# Nanobody variants against an archaeal zinc-finger protein

The target was a transcription factor zinc-finger domain-containing protein from Archaea.

Target sequence, possibly a single domain: MTTKSLTPEEFEEFLRIGRHVVESEHKQMPRVCPHCGGKMIFKLQSLVKEPEPGDVLVYECDTCGEKVERFFAFPEEYARYFKRSQEEQH

Starting nanobody, numbered sequentially along the chain: QVQLQESGGGLVQAGGSLRLSCAASGSTDSIYAMGWYRQAPGKEREFVATITRNGIIFYADSVKGRFTISRDNAKNTVYLQMNSLKPEDTAVYYCAVYALSPSGGGGLLKYWGQGTQVTVSS

The two are predicted to dock like this:
């Protein structure tokens, strides 16, 4: 039995956990360009599932174009929402 | 900025069906989840259903088994198929969109549609 349908309480928890996760990820990204000292601007957040669930964040310097890309694995309490394809066979 | 356009509301007899649509436009790259809330006269707005970007679906108990949420990612559109409608489903249905804000360290912004009336008569 697949259970892709969850309760409103689980959605609120998903949002609460997800907000904390995303805020923590952004907090770890540089705001000052490591190359030229300019301002780093958020450009992209991509969800990835392999090798484990997480976000790829990209920040880019608005002066010199230097990019910083970093992967953040999701903590287990959040990652479980994304493990469908790896942990369950069809 | 995200703009929402709802449609599909109306009057239907109990046991009938309606399909609601909500199309998002503007800065849609950062949409995290889309869904529906409803508000009956004199009551608080209540959760109905949401679907996340990665396909996780959440339903209120009162609609589970009767309502189906789905989305078309190419059109940035969420749908609510409402079957076996009851008079207690009568409400204004609001589209809700959750989007990541690039400012403020990746905060989550919620956008509301203007609402569409659903009336279920006995």
């Amino acid at each position: 039995m697949t259970t892709k349908s969850l309760t409103p309480e689980e959605f609120e928890e998903f949002l609460r956990i997800g907000r904390h996760v995303v805020e923590s990820e952004h907090k770890q990204m540089p705001r000052v360009c490591p190359h030229c000292g300019g301002k780093m601007i958020f450009k992209l957040q991509s969800l990835v599932k392999e090798p484990e669930p997480g976000d790829v964040l990209v920040y880019e310097c608005d002066t010199c174009g230097e990019k910083v890309e970093r992967f953040f694995a999701f903590p287990e309490e959040y990652a479980r929402y994304f493990k469908r394809s790896q942990e369950e066979q069809h | 900025q995200v703009q929402l356009q709802e449609s599909g509301g109306g009057l239907v007899q109990a046991g009938g069906s309606l399909r609601l649509s909500c199309a998002a436009s503007g800065s849609t790259d950062s949409i995290y989840a889309m869904g529906w809330y409803r508000q009956a006269p004199g009551k608080e707005r209540e959760f109905v259903a949401t679907i996340t970007r990665n396909g996780i679906i959440f339903y209120a108990d009162s609609v589970k088994g009767r309502f189906t949420i789905s989305r078309d990612n190419a059109k940035n559109t969420v749908y609510l198929q409402m079957n076996s409608l009851k008079p207690e489903d009568t409400a204004v249905y609001y589209c809700a969109v959750y989007a990541l804000s690039p400012s403020g360290g990746g905060g989550l912004l919620k956008y509301w549609g203007q609402g569409t009336q659903v009336t279920v008569s006995s």

All structures and effects on binding were computed, and none has been tested by experiment.

## CDR1 and CDR3 at the target's Phe11, Phe14 and Leu15

The starting design served as the initial reference, and the first variant changed its CDR3 residue Tyr98 to Trp. The tyrosine had rested on the target's Phe11 and Leu15. The variant ranked lower and could not be placed on the target with confidence. The larger ring may have fitted poorly in these surroundings, but there were no dependable contacts to show it.

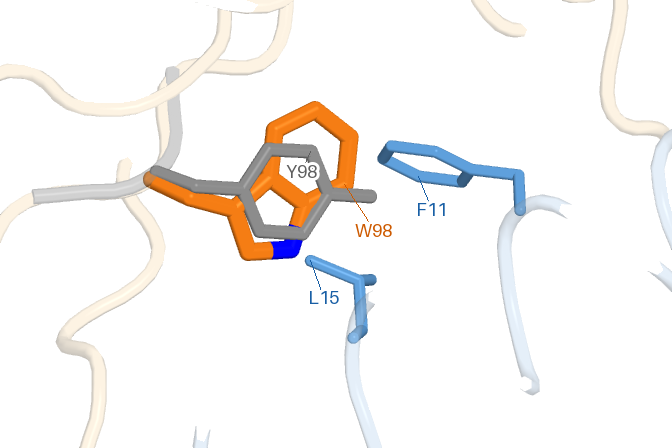
Tyr98 to Trp, overlaid on the earlier pose near Phe11 and Leu15, with the old side chain gray, the new one orange and target residues blue. Each close-up shows one of several predicted models, with close polar atoms joined by dashes; the text follows the consensus of the predictions, so the two can differ.

In CDR1, Tyr32 to Phe altered a residue that lay against the target's Phe14 and hydrogen-bonded to its Tyr78. The ranking was essentially unchanged, and the reference stayed. The new ring lost the hydrogen bond but contacted both Phe14 and Leu15, suggesting that the hydroxyl was dispensable on this nonpolar patch.

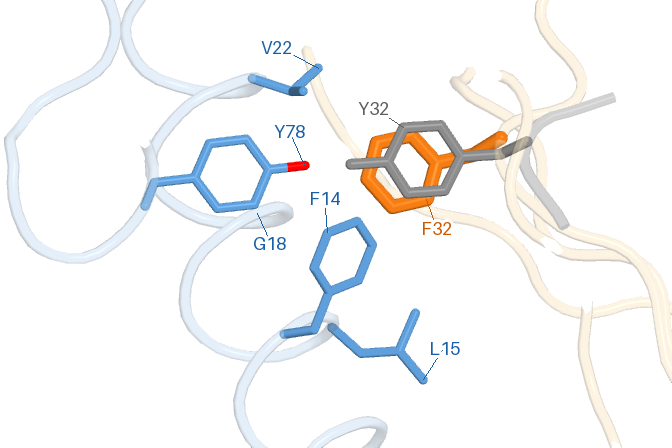
Tyr32 to Phe beside the target's Phe14, Leu15 and Tyr78.

Tyr32 to Phe was then combined with Ile57 to Met and Tyr98 to Leu. Besides the two tyrosine sites, this involved a CDR2 residue whose backbone hydrogen-bonded to that of the target's Leu6. The result was a predicted loss, with no reliable pose. Since Phe32 alone had been neutral, suspicion fell on the other mutations or on the combination.

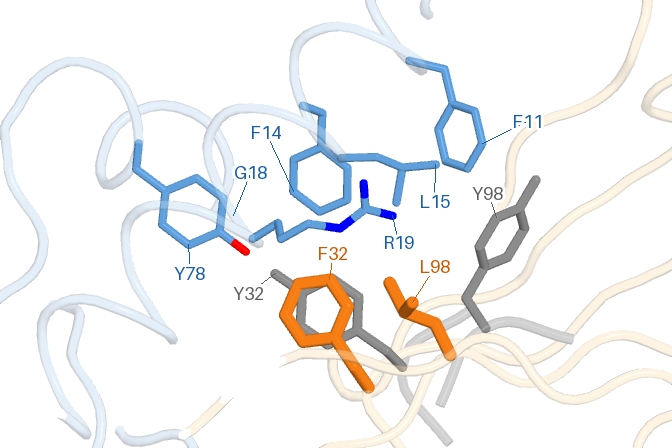
Tyr32 to Phe and Tyr98 to Leu near the target's Phe11, Phe14 and Leu15.

Another variant joined Tyr32 to Phe and Tyr98 to Trp with Gly105 to Pro, at a CDR3 glycine that had only grazed the target's Glu23. It ranked higher and became the reference. Phe32 covered the target's Phe14 and Leu15, Trp98 its Phe11 and Leu15, and Pro105 met its His26, while the binder's Tyr59 left the target's Ser5. Proline may have stiffened the loop in a shape that accommodated tryptophan. It was never tested alone, however, so the credit belonged to the combination.

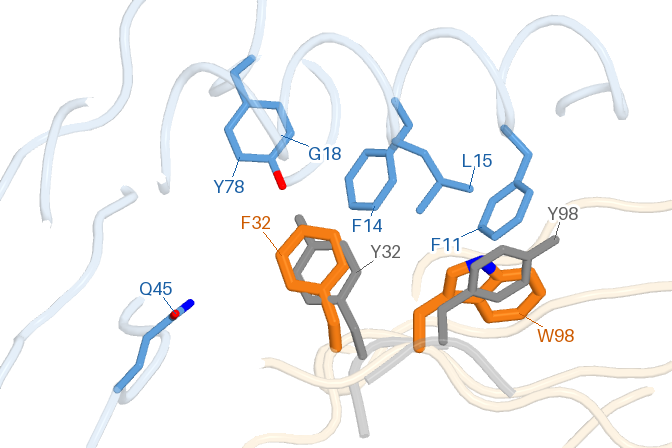
Tyr32 to Phe and Tyr98 to Trp around the target's Phe11, Phe14 and Leu15.

## CDR2 and the outer part of CDR3

Asn54 to Asp introduced a negative charge at a CDR2 residue that lay on the target's Phe82. This mutation was expected to enhance affinity and was carried forward. Asp54 contacted both Leu47 and Phe82 of the target; the binder's Ile56 reached Phe14, and its Arg53 left Leu47. Attraction to the target's nearby Lys49 may have helped, although no salt bridge to it appeared.

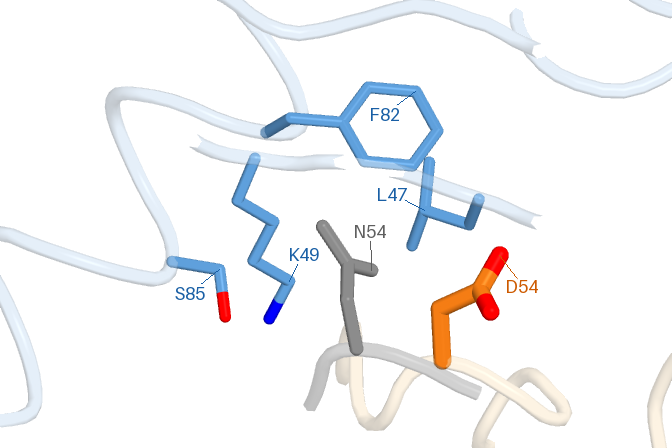
Asn54 to Asp among the target's Leu47, Lys49 and Phe82.

Ile56 to Asp was paired with Gly106 to Leu. The isoleucine had nestled among the target's Phe14, Tyr81 and Phe82, while the CDR3 glycine skimmed its Arg19, Val22 and Glu23. The variant ranked far lower and gave no trustworthy pose. Burying a charge among aromatic rings was probably costly, though added bulk at position 106 could also have contributed.

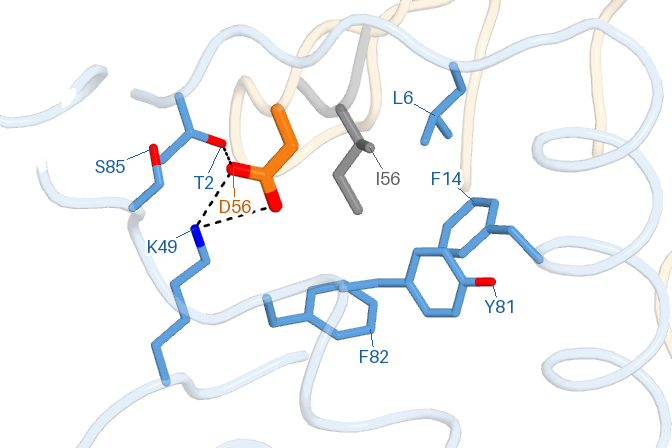
Ile56 to Asp beside the target's Phe14, Tyr81 and Phe82.

Gly55 to Asp, Phe58 to Ala and Tyr59 to Gly came together in CDR2. Gly55 had brushed the target's Ser85, Phe58 had spanned its Leu6, Glu10, Phe11, Phe14 and Tyr81, and Tyr59 had formed a backbone hydrogen bond with Leu6. The variant was expected to reduce affinity and was set aside.

The binder shifted, with Ala58 retaining only Leu6 and Phe11, Gly59 losing the backbone bond, and the new aspartate grazing the target's Thr2. Salt bridges formed from the binder's Arg53 and Asp54 to the target's Asp55 and Lys49, respectively, but apparently could not offset the lost packing and backbone pairing.

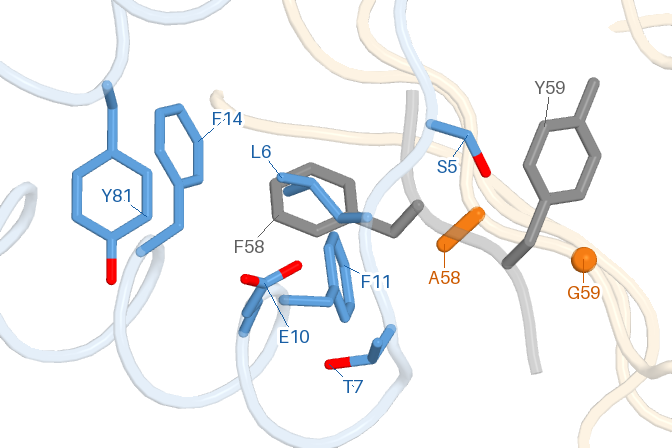
Phe58 to Ala and Tyr59 to Gly near the target's Leu6, Phe11, Phe14 and Tyr81.

In CDR3, Leu100 to Phe and Gly104 to Asn replaced residues that had no consistent target contact in the reference. The pair brought a predicted gain and was kept. Phe100 only brushed the target's Gln45, and Asn104 made no lasting contact, so the contacts did not explain the result.

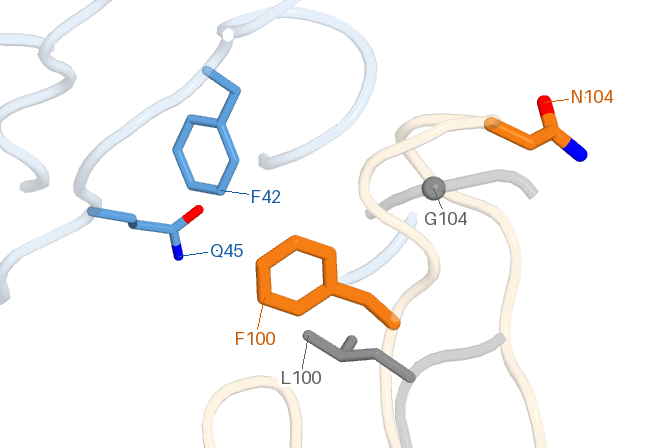
Leu100 to Phe and Gly104 to Asn near the target's Phe42 and Gln45.

## Around the target's aromatic cluster

The next variant carried Ala33 to Leu, Ile56 to Met and Gly106 to Leu. Ala33 of CDR1 had sat on the target's Phe11, Ile56 against its Phe14, Tyr81, Phe82 and Ser85, and Gly106 lightly against its Arg19 and Glu23. A large predicted loss followed, and the reference stood.

Leu33 kept Phe11, Met56 contacted Thr2 and Phe82, and Leu106 met Glu23 and His26. The pose moved, separating the binder's Phe32, Phe47 and Thr52 from the target's Leu15, Pro8 and Phe14, respectively. Extra bulk may have pried the surfaces apart. Both variants containing Leu106 had ranked far lower, but both also changed position 56.

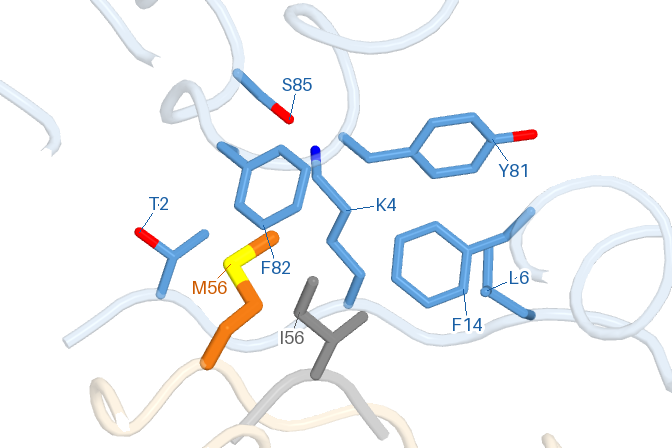
Ile56 to Met near the target's Thr2, Phe14, Tyr81 and Phe82.

Thr52 to Ile and Phe58 to Leu altered two CDR2 residues that shared the target's Phe14, with Phe58 also covering Leu6, Thr7, Glu10, Phe11 and Tyr81. This variant ranked far below the reference, and its placement was uncertain. Both replacements were hydrophobic, suggesting that the site also demanded a particular shape.

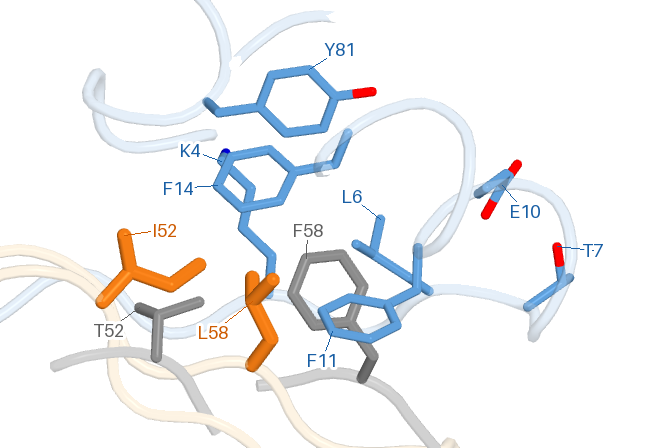
Thr52 to Ile and Phe58 to Leu near the target's Leu6, Phe11 and Phe14.

Asp54 to Ala, Ile56 to Val and Phe100 to Ala shortened side chains that had touched, in turn, the target's Leu47 and Phe82, its aromatic cluster, and, faintly, its Gln45. The variant ranked lower and was dropped. Ala54 kept Phe82 and hydrogen-bonded to Lys49 through its backbone, but Val56 merely skimmed Leu6 and Tyr81, and Ala100 had no stable partner. The binder's Phe58 also lost the target's Tyr81. An underfilled aromatic cluster was a plausible cause, though no mutation was isolated.

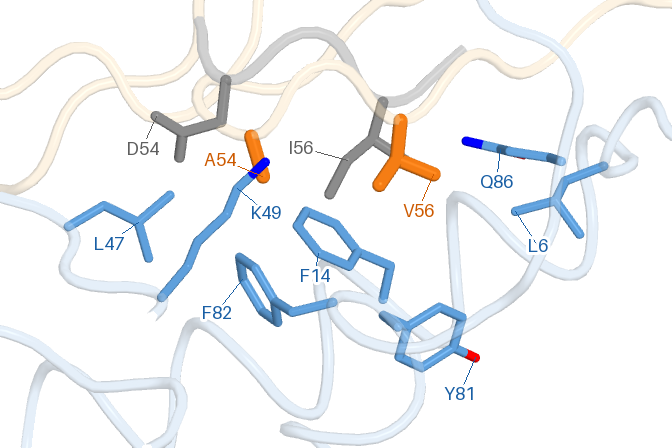
Asp54 to Ala and Ile56 to Val near the target's Lys49, Tyr81 and Phe82.

Thr52 to Val, Ile56 to Leu and Phe58 to Ile reshaped CDR2 residues that all contacted the target's Phe14. Affinity was predicted to fall, so none was retained. Each replacement still reached Phe14, but Ile58 lost the target's Thr7, Glu10 and Tyr81. The pose shifted, with CDR2 forming backbone bonds to the target's Thr2, while the binder's Phe32, Ala33 and Asp54 left Leu15, Phe11 and Leu47, respectively. The new contacts at the chain end seemed a poor exchange for that central packing.

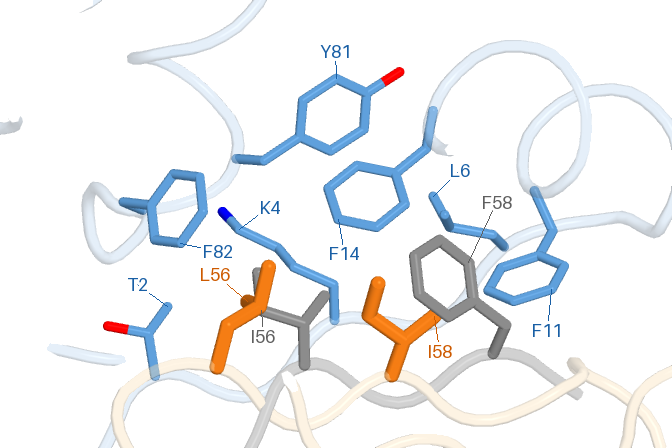
Ile56 to Leu and Phe58 to Ile near the target's Thr2, Phe11, Phe14 and Tyr81.

## CDR2 between the target's Leu6 and Lys49

Asp54 to Gly removed the side chain that lay against the target's Leu47 and Phe82. The variant ranked higher and took over as the reference. The glycine backbone hydrogen-bonded to the target's Lys49, the binder's Arg53 formed a salt bridge with the target's Asp55, and the binder's Leu108 settled against Arg19. Ala54 had made a backbone bond to Lys49 too, so glycine's flexibility may also have mattered by letting the loop relax.

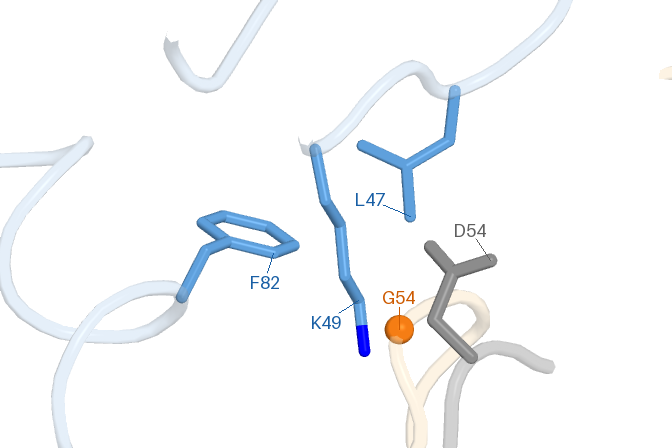
Asp54 to Gly beside the target's Leu47, Lys49 and Phe82.

Phe58 to Leu was then tested alone, at a ring that contacted the target's Leu6, Glu10, Phe11 and Phe14. It gave a predicted loss and was not kept. Leucine lay instead along Leu6, Thr7 and Pro8, and the pose changed. Despite new hydrogen bonds elsewhere, the binder's framework Phe47 lost the target's Pro8 and Phe11, and its Ile56 lost Phe14. The broad ring at position 58 thus appeared to hold its neighbors in place, consistent with every earlier substitution there.

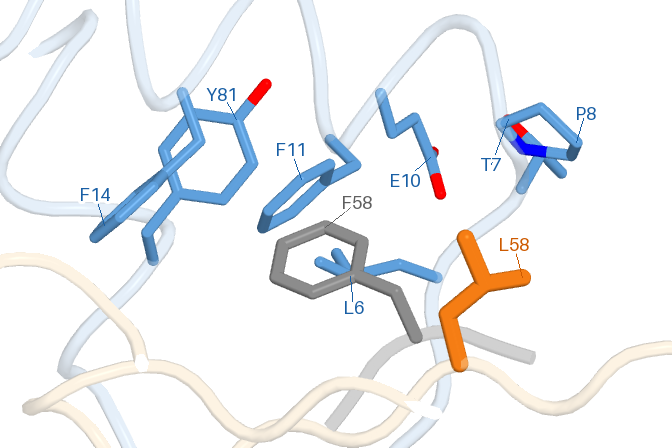
Phe58 to Leu near the target's Leu6, Pro8, Phe11 and Phe14.

Ile57 to Thr put a polar group on a residue in light contact with the target's Leu6 and Gln89. The variant ranked about level with the reference, which was retained. Threonine still grazed Leu6, suggesting that the isoleucine side chain had contributed little.

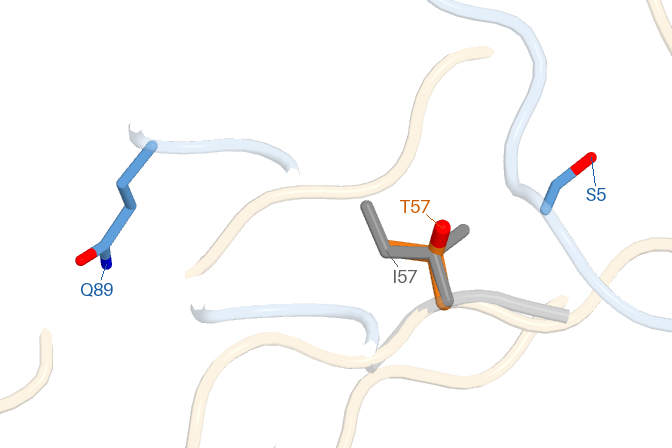
Ile57 to Thr near the target's Ser5 and Gln89.

Ile57 to Thr was next joined by Arg53 to Ser and Gly107 to Arg. Arg53 had been paired with the target's Asp55, whereas Gly107 of CDR3 had no regular partner. No appreciable change was predicted, and the reference remained. Thr57 brushed Leu6, and neither Ser53 nor Arg107 engaged the target consistently. Either the salt bridge mattered little or the other mutations masked its loss.

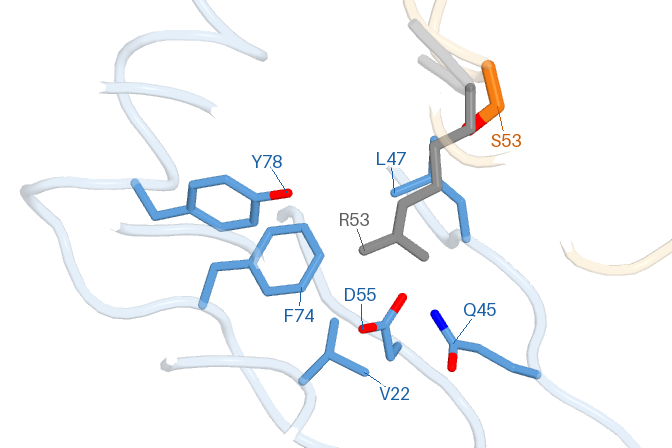
Arg53 to Ser near the target's Leu47, Asp55 and Tyr78.

Arg53 to Ser on its own probed the same link to the target's Asp55. The ranking again held roughly steady, leaving the reference in place. Serine found no lasting partner, so the salt bridge appeared dispensable, as charge pairs often are when water competes for them. It was therefore unlikely to explain the predicted gain from Gly54.

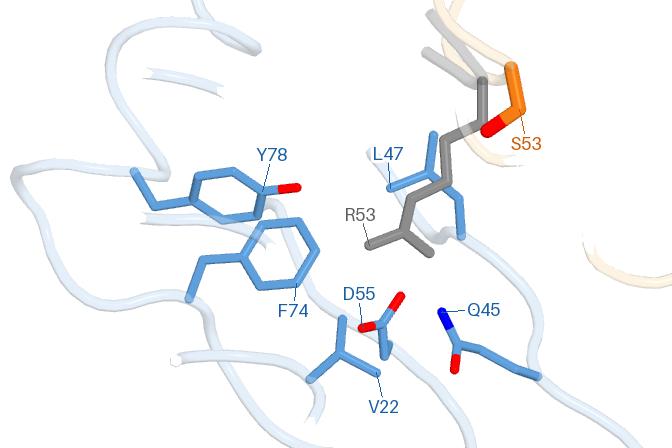
Arg53 to Ser alone, with the target's Gln45, Asp55 and Tyr78.

Arg53 to Ser and Gly107 to Arg were also combined with Gly54 to Asp, at the glycine whose backbone bonded to the target's Lys49. This variant was expected to enhance affinity and became the reference. Asp54 regained the target's Leu47 and Phe82 and now formed a salt bridge with Lys49, while Ser53 and Arg107 remained without stable contacts.

The earlier neutral variants pointed to Asp54 as a likely contributor, yet glycine had outranked it when Arg53 and Gly107 were present. Removing the neighboring arginine may have freed the aspartate to pair with Lys49, although a role for Arg107 could not be excluded.

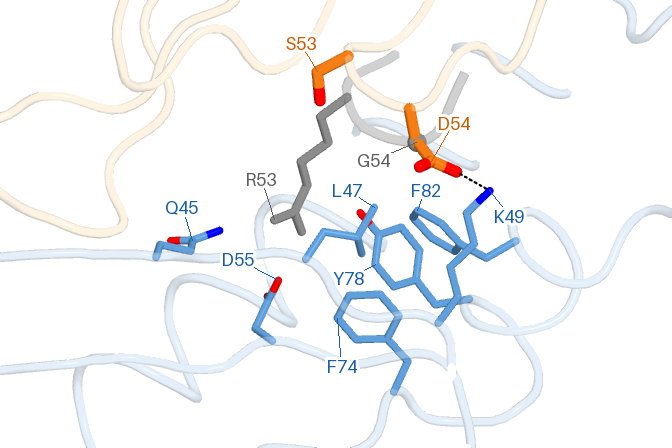
Arg53 to Ser and Gly54 to Asp near the target's Leu47, Lys49, Asp55 and Phe82.

## The whole interface

That variant was the best overall, ranking far higher than the starting design with a confidently predicted interface. It differed from the start at Phe32, Ser53, Asp54, Trp98, Phe100, Asn104, Pro105 and Arg107.

Final sequence: QVQLQESGGGLVQAGGSLRLSCAASGSTDSIFAMGWYRQAPGKEREFVATITSDGIIFYADSVKGRFTISRDNAKNTVYLQMNSLKPEDTAVYYCAVWAFSPSNPGRLLKYWGQGTQVTVSS

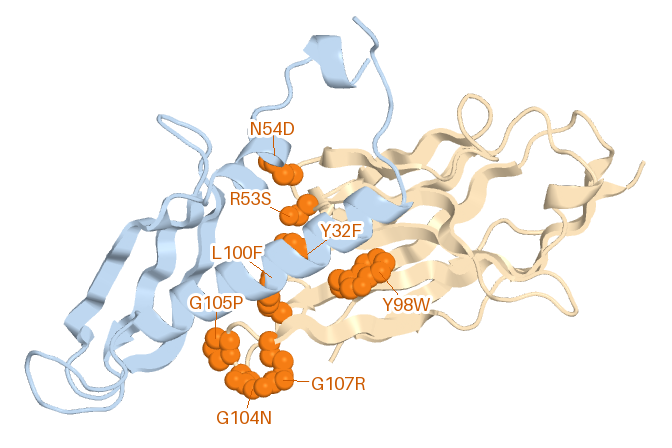
The final complex, with the target pale blue, the binder pale orange and side chains that differ from the start as orange spheres.

The predictions favored a closely fitted hydrophobic surface over the target's Phe11, Phe14 and Leu15, extending to its Tyr81 and Phe82. In the binder, this meant an aromatic ring at 58, isoleucine at 56 and either Phe or Tyr at 32. Small Ala33, Thr50 and Thr52 and framework Phe47 completed the fit, while the Tyr59 backbone paired with the target's Leu6.

In CDR3, Trp98 was favored only in company with Phe32 and Pro105. In the final model, the binder's Phe100, Pro105 and Leu108 extended the packing to the target's Val22, His26, Phe42 and Arg19. Position 54 depended on context, with glycine preferred beside Arg53, and aspartate, paired with the target's Lys49, preferred alongside Ser53 and Arg107. Positions 53 and 57 each tolerated a small polar residue.

The clearest thing to avoid was giving up the ring at 58. With less certainty, because the mutations came in groups, the predictions also disfavored charge or altered shape at 56, larger or more hydrophobic residues at 33, 52 and 106, and glycine at 59.